Designing a minibinder for SUN domain-containing protein 2-like

The target, from the SUN domain-containing protein 2-like of Neopterygii: MHPGKCWAFSGSQGFLTIALSLPVRVTHVTLEHIPKSLSPTGRIDSAPREFAVYGLSGFDEQEEGKFLGRFTYNSDGEPIQTFELPDSVKDVYRAVQLRVLSNWGNPEYSCVYRFRVHGQPLPH

The starting binder, 70 residues long: QIVAEVDFDAKKGVVTFYDEDGNVIAEVPLSAFRDGDYEEDIFTDKNGDRWLRIRSKNSPNRVSLMVKLP

Modelled complex:
């Protein structure tokens, strides 16, 4: 992973929507940022802080969707952090939306390096 | 199991999709956003907030990015 090789967006609110190849019973998401040791400044203030995850019935970014959880990426934690959804919302979705809501103090931009969706694809 | 991964590393920005056994079944290159193989618009939501939206064209495994504008 290369510092600065990210989706850099102005401000702290950015949405990423992924249409899944198969219907998936979604169970976890993973968010990854660079470690502080690889940051040129020693800080990761562009990292997402609070984010929400929504499950969608298809590829419609403006769909209200099903709220799957609100999480905090810990800037003092491991670079790769996995978040389990509440059991009540572990269900089948055709798309997943990441909503970054804040960052760790960068006043100009935020960065997303890697985002993963975990679950069980449903066979036909 | 990982079923989808978006990796924004600039050299090979890609969204990868996996099957039940962990095999890659599709890759959607993020270069589509750079090569003009994308849809781009600005819209205003119900709260009056403006958004830039960029999304991949012509793919069953679509990806979109939305950024709230000032």

The site offers two exposed strand edges. Binder strand 1 pairs with the target from Tyr113 to Gly119, and binder strand 6 from Gln13 to Ala19. Target Trp7, Leu16 and Ile18 supply a hydrophobic surface, with Arg114 and Arg116 on one flank and Phe59 and Glu61 on the other. Nothing here is measured: structures and binding effects alike are computational predictions. Each candidate is made from the current lead, initially the starting binder, and compared with it.

With p.Glu5Tyr/p.Ser64Val in place, the target is predicted to be engaged far worse than by the current lead. In the lead, Glu5 on strand 1 forms a salt bridge with target Arg116, and Ser64 on strand 6 hydrogen-bonds to target Glu61. The replacements remove that charge and that hydroxyl. No reliable pose emerges, and the two effects cannot be separated.

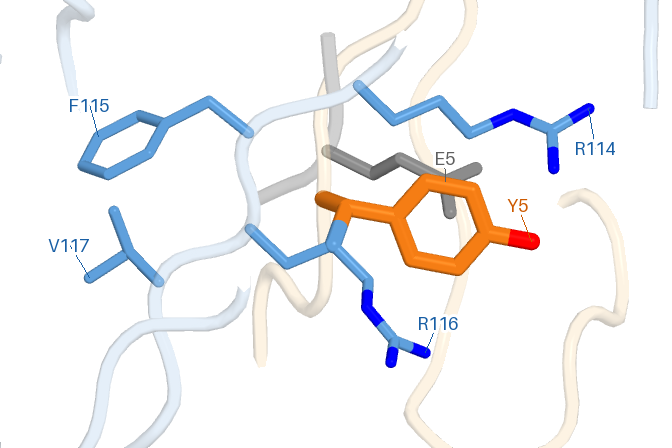
The p.Glu5Tyr replacement, old side chain gray and new orange, with target residues including Arg114 and Arg116 in blue. Each close-up shows one of several predicted models, with close polar atoms joined by dashes; the discussion ignores those that don't recur across predictions.

With p.Gln1Pro/p.Ile2Val in place, the binder roughly matches the current lead in predicted binding. At the N-terminus, Pro1 keeps the backbone hydrogen bond to target Gly119, and Val2 lies against target Arg116 and His118 as isoleucine does. Little changes, and the lead stays.

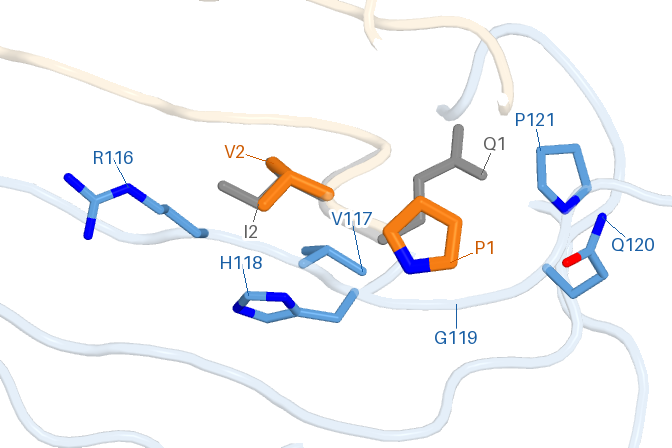
The p.Gln1Pro/p.Ile2Val replacements beside target Arg116 through Pro121.

In the p.Arg53Tyr/p.Leu65Asp variant, the modelled bond with the target is far weaker than in the current lead. Binder Arg53, on strand 5, ordinarily pairs with target Glu61, while Leu65 covers target Trp7 and Leu16. The variant cannot be placed with confidence. Burying a carboxylate on that hydrophobic patch is probably costly, though the missing arginine may contribute.

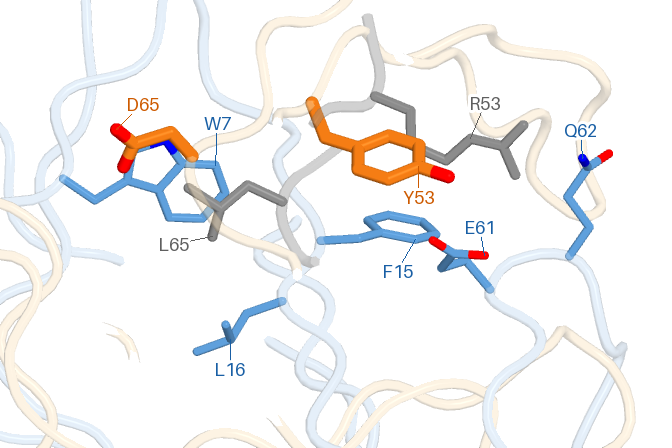
The p.Arg53Tyr/p.Leu65Asp variant laid onto the earlier pose, near target Trp7, Leu16 and Glu61.

In this binder, p.Val3Ile/p.Leu65Pro greatly reduces predicted binding. Binder Val3 nestles among target Val24, Val117 and Pro121, where isoleucine would add bulk. Proline at 65 removes the leucine covering target Trp7 and Leu16 and, lacking an amide hydrogen, may disrupt strand 6. No dependable pose shows which matters more.

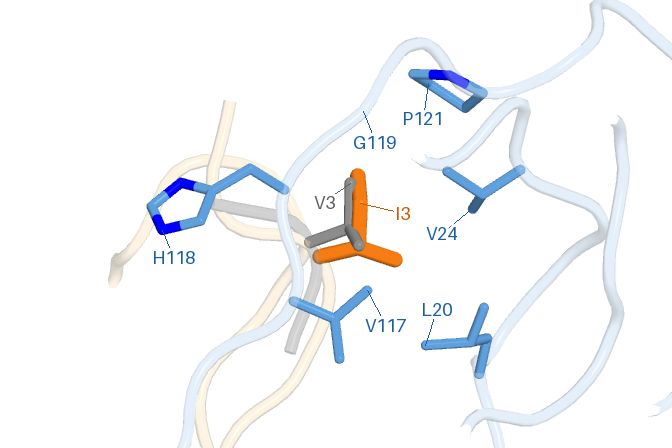
The p.Val3Ile replacement among target Val24, Val117 and Pro121.

With p.Asp9Asn/p.Lys68Ile in place, computed engagement is worse than for the current lead. Binder Asp9 hydrogen-bonds to target His2; Asn9 reaches the backbone of His2 and Lys5. Ile68 loses the backbone pairing that Lys68 has with target Gln13. The pose shifts and binder Val6 leaves target Leu16, so the new bonds apparently fail to cover the losses.

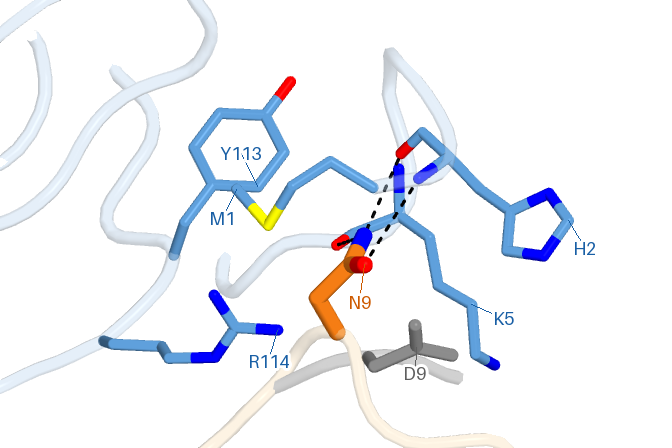
The p.Asp9Asn replacement near target Met1, His2, Lys5 and Tyr113.

With p.Glu5Ala/p.Arg53Leu in place, the binder is expected to underperform the current lead by a wide margin. Neither new side chain can make the old salt bridges, to target Arg116 and Glu61 respectively. Losing a charge pair on each flank may be why no convincing complex forms.

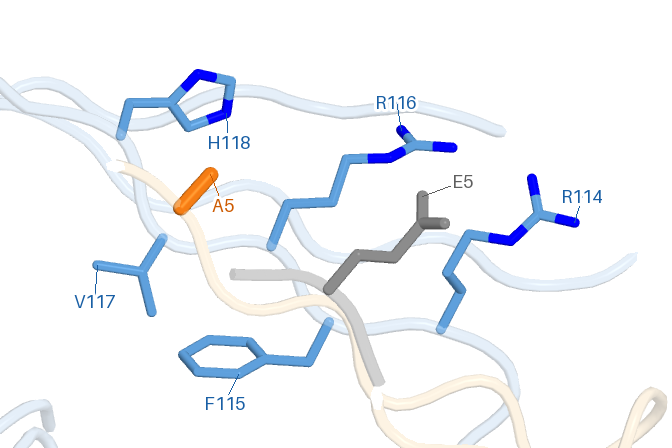
The p.Glu5Ala replacement, laid onto the earlier pose, beside target Arg114 through His118.

In the p.Phe43Ser/p.Arg62Gln variant, the predicted bond is weaker than in the current lead. Binder Phe43, on strand 4, rests against target Gln62, and binder Arg62, in a loop, against target Phe59. Both replacements offer less packing surface, a plausible cause, although the variant's placement is uncertain.

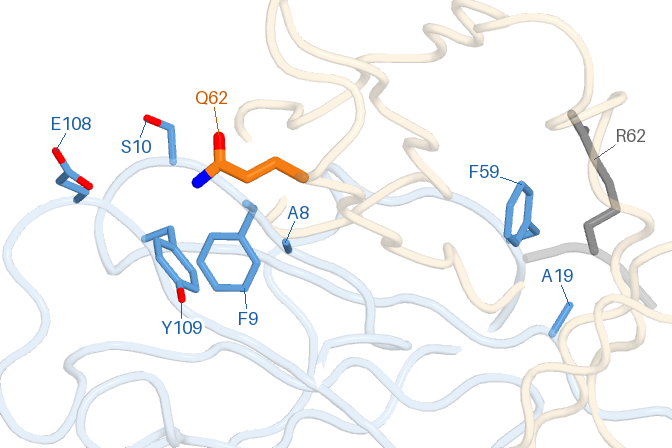
The p.Arg62Gln replacement, laid onto the earlier pose, with target residues including Ala19 and Phe59.

In this binder, p.Ala4Gln sharply reduces computed binding. Binder Ala4 pairs through its backbone with target Val117, and the variant has no trustworthy pose. With strand 1 aligned this way, there may be no room for a long polar side chain.

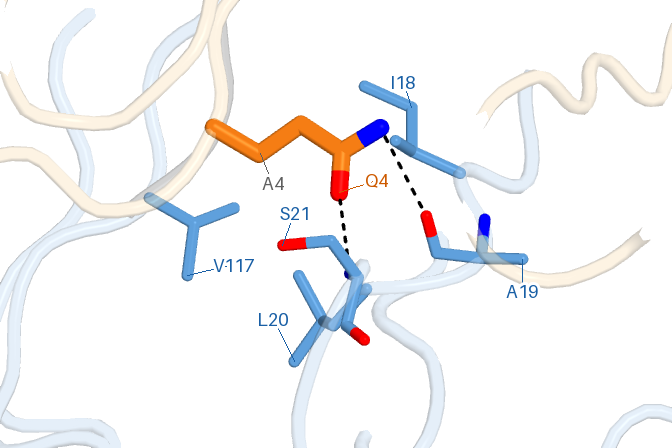
The p.Ala4Gln replacement near target Ile18, Leu20 and Val117.

With p.Arg53Leu alone in place, the target is predicted to be engaged worse than by the current lead. The salt bridge to target Glu61 goes, and Leu53 finds no lasting partner. The binder shifts, its Phe43 and Trp51 leaving target Gln62 and Phe15, which suggests that the bridge helps seat this flank.

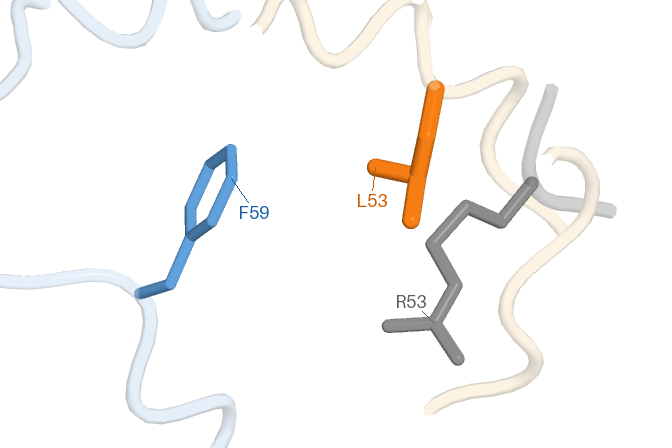
The p.Arg53Leu replacement and target Phe59, with the old binder laid onto the new pose.

With p.Ile2Pro in place, the binder is predicted to outperform the current lead, and the replacement is carried forward. Ile2 lies on target Arg116 and His118, whereas Pro2 meets target Leu22 and Pro121. Strand 1 also changes register, meaning which residues pair across the strands: binder Ala4 now bonds to target Gly119, and binder Val6 to Val117. The gain may owe as much to this slide of about two residues as to proline's own packing.

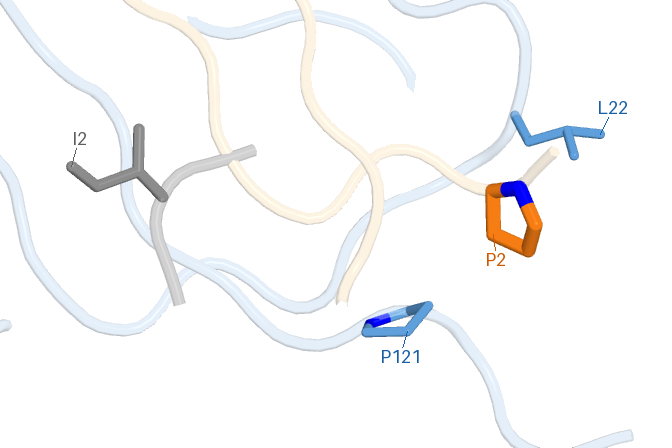
The p.Ile2Pro replacement by target Leu22 and Pro121, with the old binder laid onto the new pose.

In the p.Ser64Phe/p.Leu65Gln variant, the modelled bond is far weaker than in the current lead. A bulky ring replaces the hydroxyl serving target Glu61, and a polar amide replaces the leucine on target Trp7 and Leu16. Either mismatch could explain the lack of a credible pose.

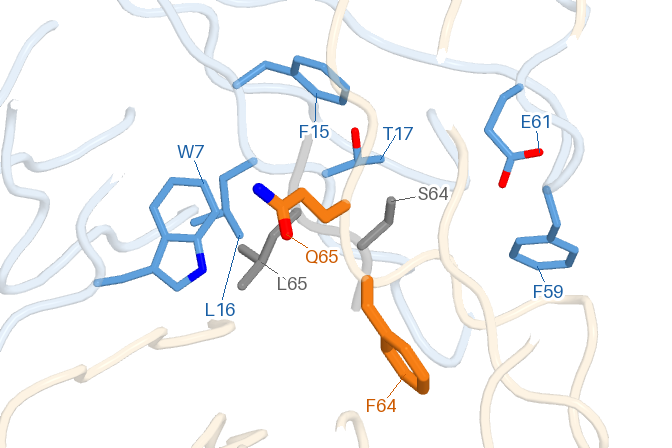
The p.Ser64Phe/p.Leu65Gln replacements near target Trp7, Leu16, Phe59 and Glu61.

In this binder, p.Ala4Gln/p.Glu5Val boosts predicted binding, and both replacements join the lead. After the slide, binder Glu5 only grazes the target; Val5, a good strand former, fits against target Val24, Val117 and Pro121 and pairs with the Val117 backbone. Gln4 hydrogen-bonds to target Arg116, while binder Val3 takes over Ala4's bond to Gly119. The new register probably explains why the previously harmful glutamine is now accommodated, though neither replacement can be credited alone.

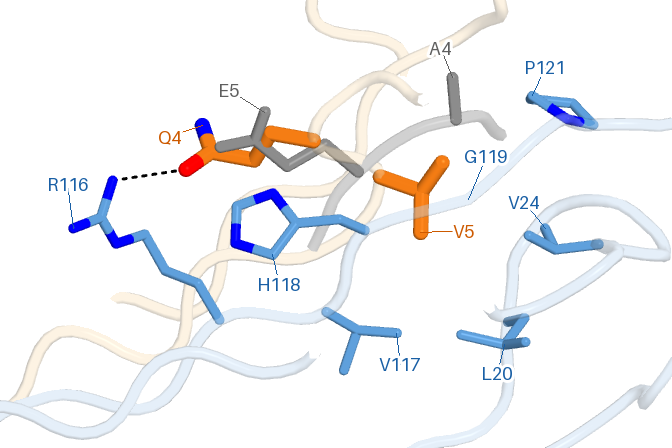
The p.Ala4Gln/p.Glu5Val replacements among target Val24, Arg116, Val117 and Pro121.

With p.Ser64Val/p.Met66Leu in place, computed engagement is far worse than for the current lead. Binder Ser64 and Met66 pair with target Thr17 and Phe15, and both touch Glu61. Now Val64 makes only glancing contact and Leu66 takes target Thr17, suggesting that strand 6 slips out of register.

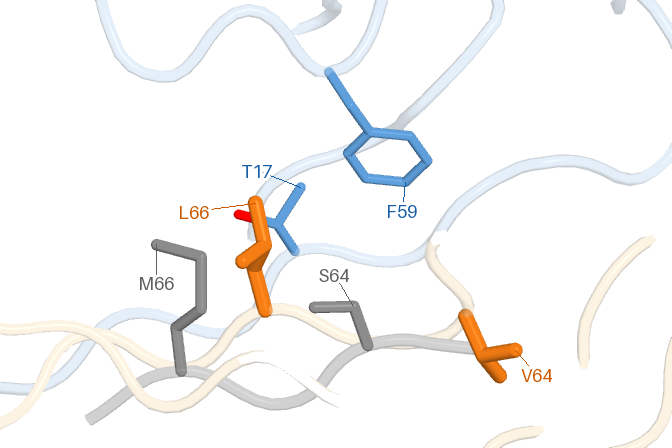
The p.Ser64Val/p.Met66Leu replacements by target Thr17 and Phe59, with the old binder laid onto the new pose.

With only p.Ser64Val in place, the binder is expected to fall far short of the current lead. Val64 pairs with target Ala19 instead of Thr17 and loses the hydrogen bond to Glu61, while binder Phe43 leaves target Gln62. Valine alone is thus enough to do the damage, probably because the small serine and its hydroxyl help hold the register.

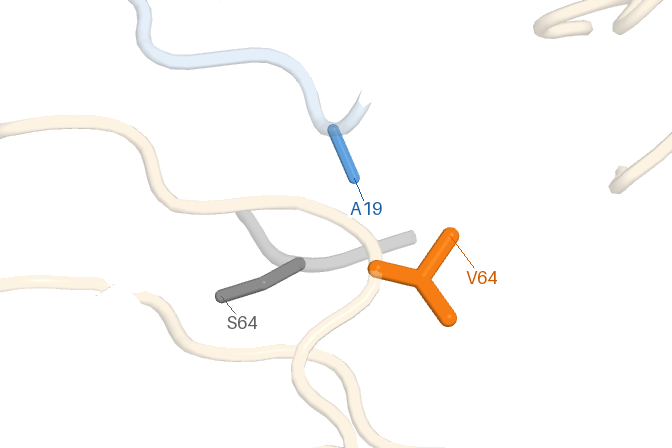
The p.Ser64Val replacement by target Ala19, with the old binder laid onto the new pose.

In the p.Lys46Asn variant, the predicted bond is about as strong as in the current lead, which is retained. Binder Lys46, in a loop, forms a salt bridge with target Glu64, whereas asparagine makes no persistent contact. This bridge seems to add little, as is common for charge pairs exposed to water.

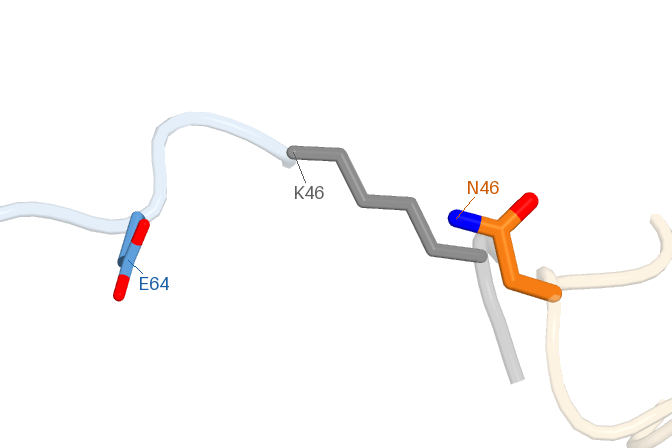
The p.Lys46Asn replacement beside target Glu64.

In this binder, p.Lys11Glu/p.Ser64Val greatly reduces modelled binding. Loop residue 11 trades a backbone bond with target Lys5 for hydrogen bonds to His2 and packing against Met1, His2 and Lys5. However, Val64 again moves from target Thr17 to Ala19, and its result alone makes it the likely cause.

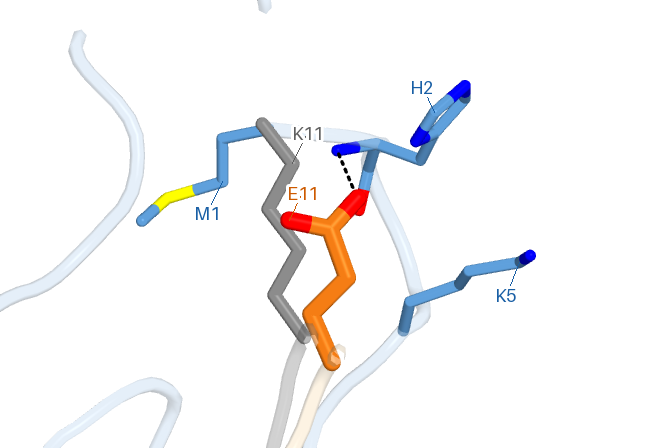
The p.Lys11Glu replacement near target Met1, His2 and Lys5.

With p.Lys11Glu/p.Ala26Glu in place, the target is predicted to be engaged better than by the current lead, and both replacements are kept. Glu11 again exchanges the backbone bond to target Lys5 for broader contact around His2. On strand 3, where Ala26 has no stable partner, Glu26 hydrogen-bonds to target Ser21. Carboxylates are good acceptors for such polar groups, but each one's share of the gain is unresolved.

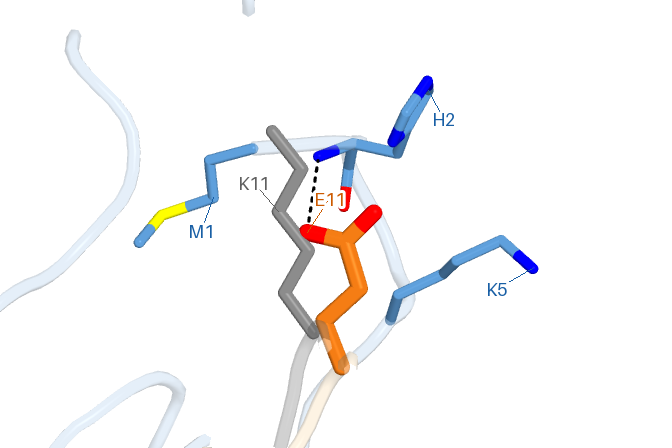
The p.Lys11Glu replacement alongside target Met1, His2 and Lys5.

The best design overall carries p.Ile2Pro/p.Ala4Gln/p.Glu5Val/p.Lys11Glu/p.Ala26Glu. Its interface is modelled with confidence, and its predicted binding is far better than at the start.

Its sequence: QPVQVVDFDAEKGVVTFYDEDGNVIEEVPLSAFRDGDYEEDIFTDKNGDRWLRIRSKNSPNRVSLMVKLP

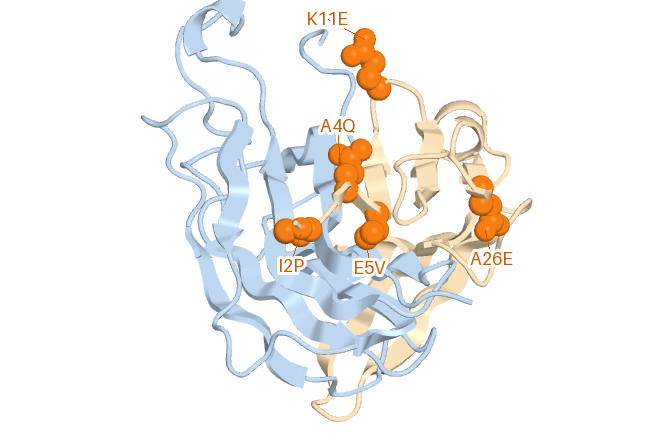
The final complex, target pale blue and binder pale orange, with side chains that differ from the start as orange spheres.

For this target, the predictions favor a binder that pairs with both strand edges and fits its side chains to the register. Along the first edge they favor Pro2, followed by polar Gln4 toward target Arg116 and hydrophobic Val5 toward target Val24 and Val117. Binder Val6, Phe8 and Leu65 cover the hydrophobic center, and Asp7 and Asp9 meet target Arg114. Glutamates at binder positions 11 and 26 are favored together, reaching target His2 and Ser21.

Along the second edge, the predictions favor keeping positive Arg53 and small, hydroxyl-bearing Ser64 against target Glu61, whereas the binder's Lys46 bridge appears dispensable. They argue against valine at 64, leucine at 53, and glutamine at 4 in the original register. Charged, polar or proline replacements of binder Leu65 also look best avoided, although each is seen only alongside another change.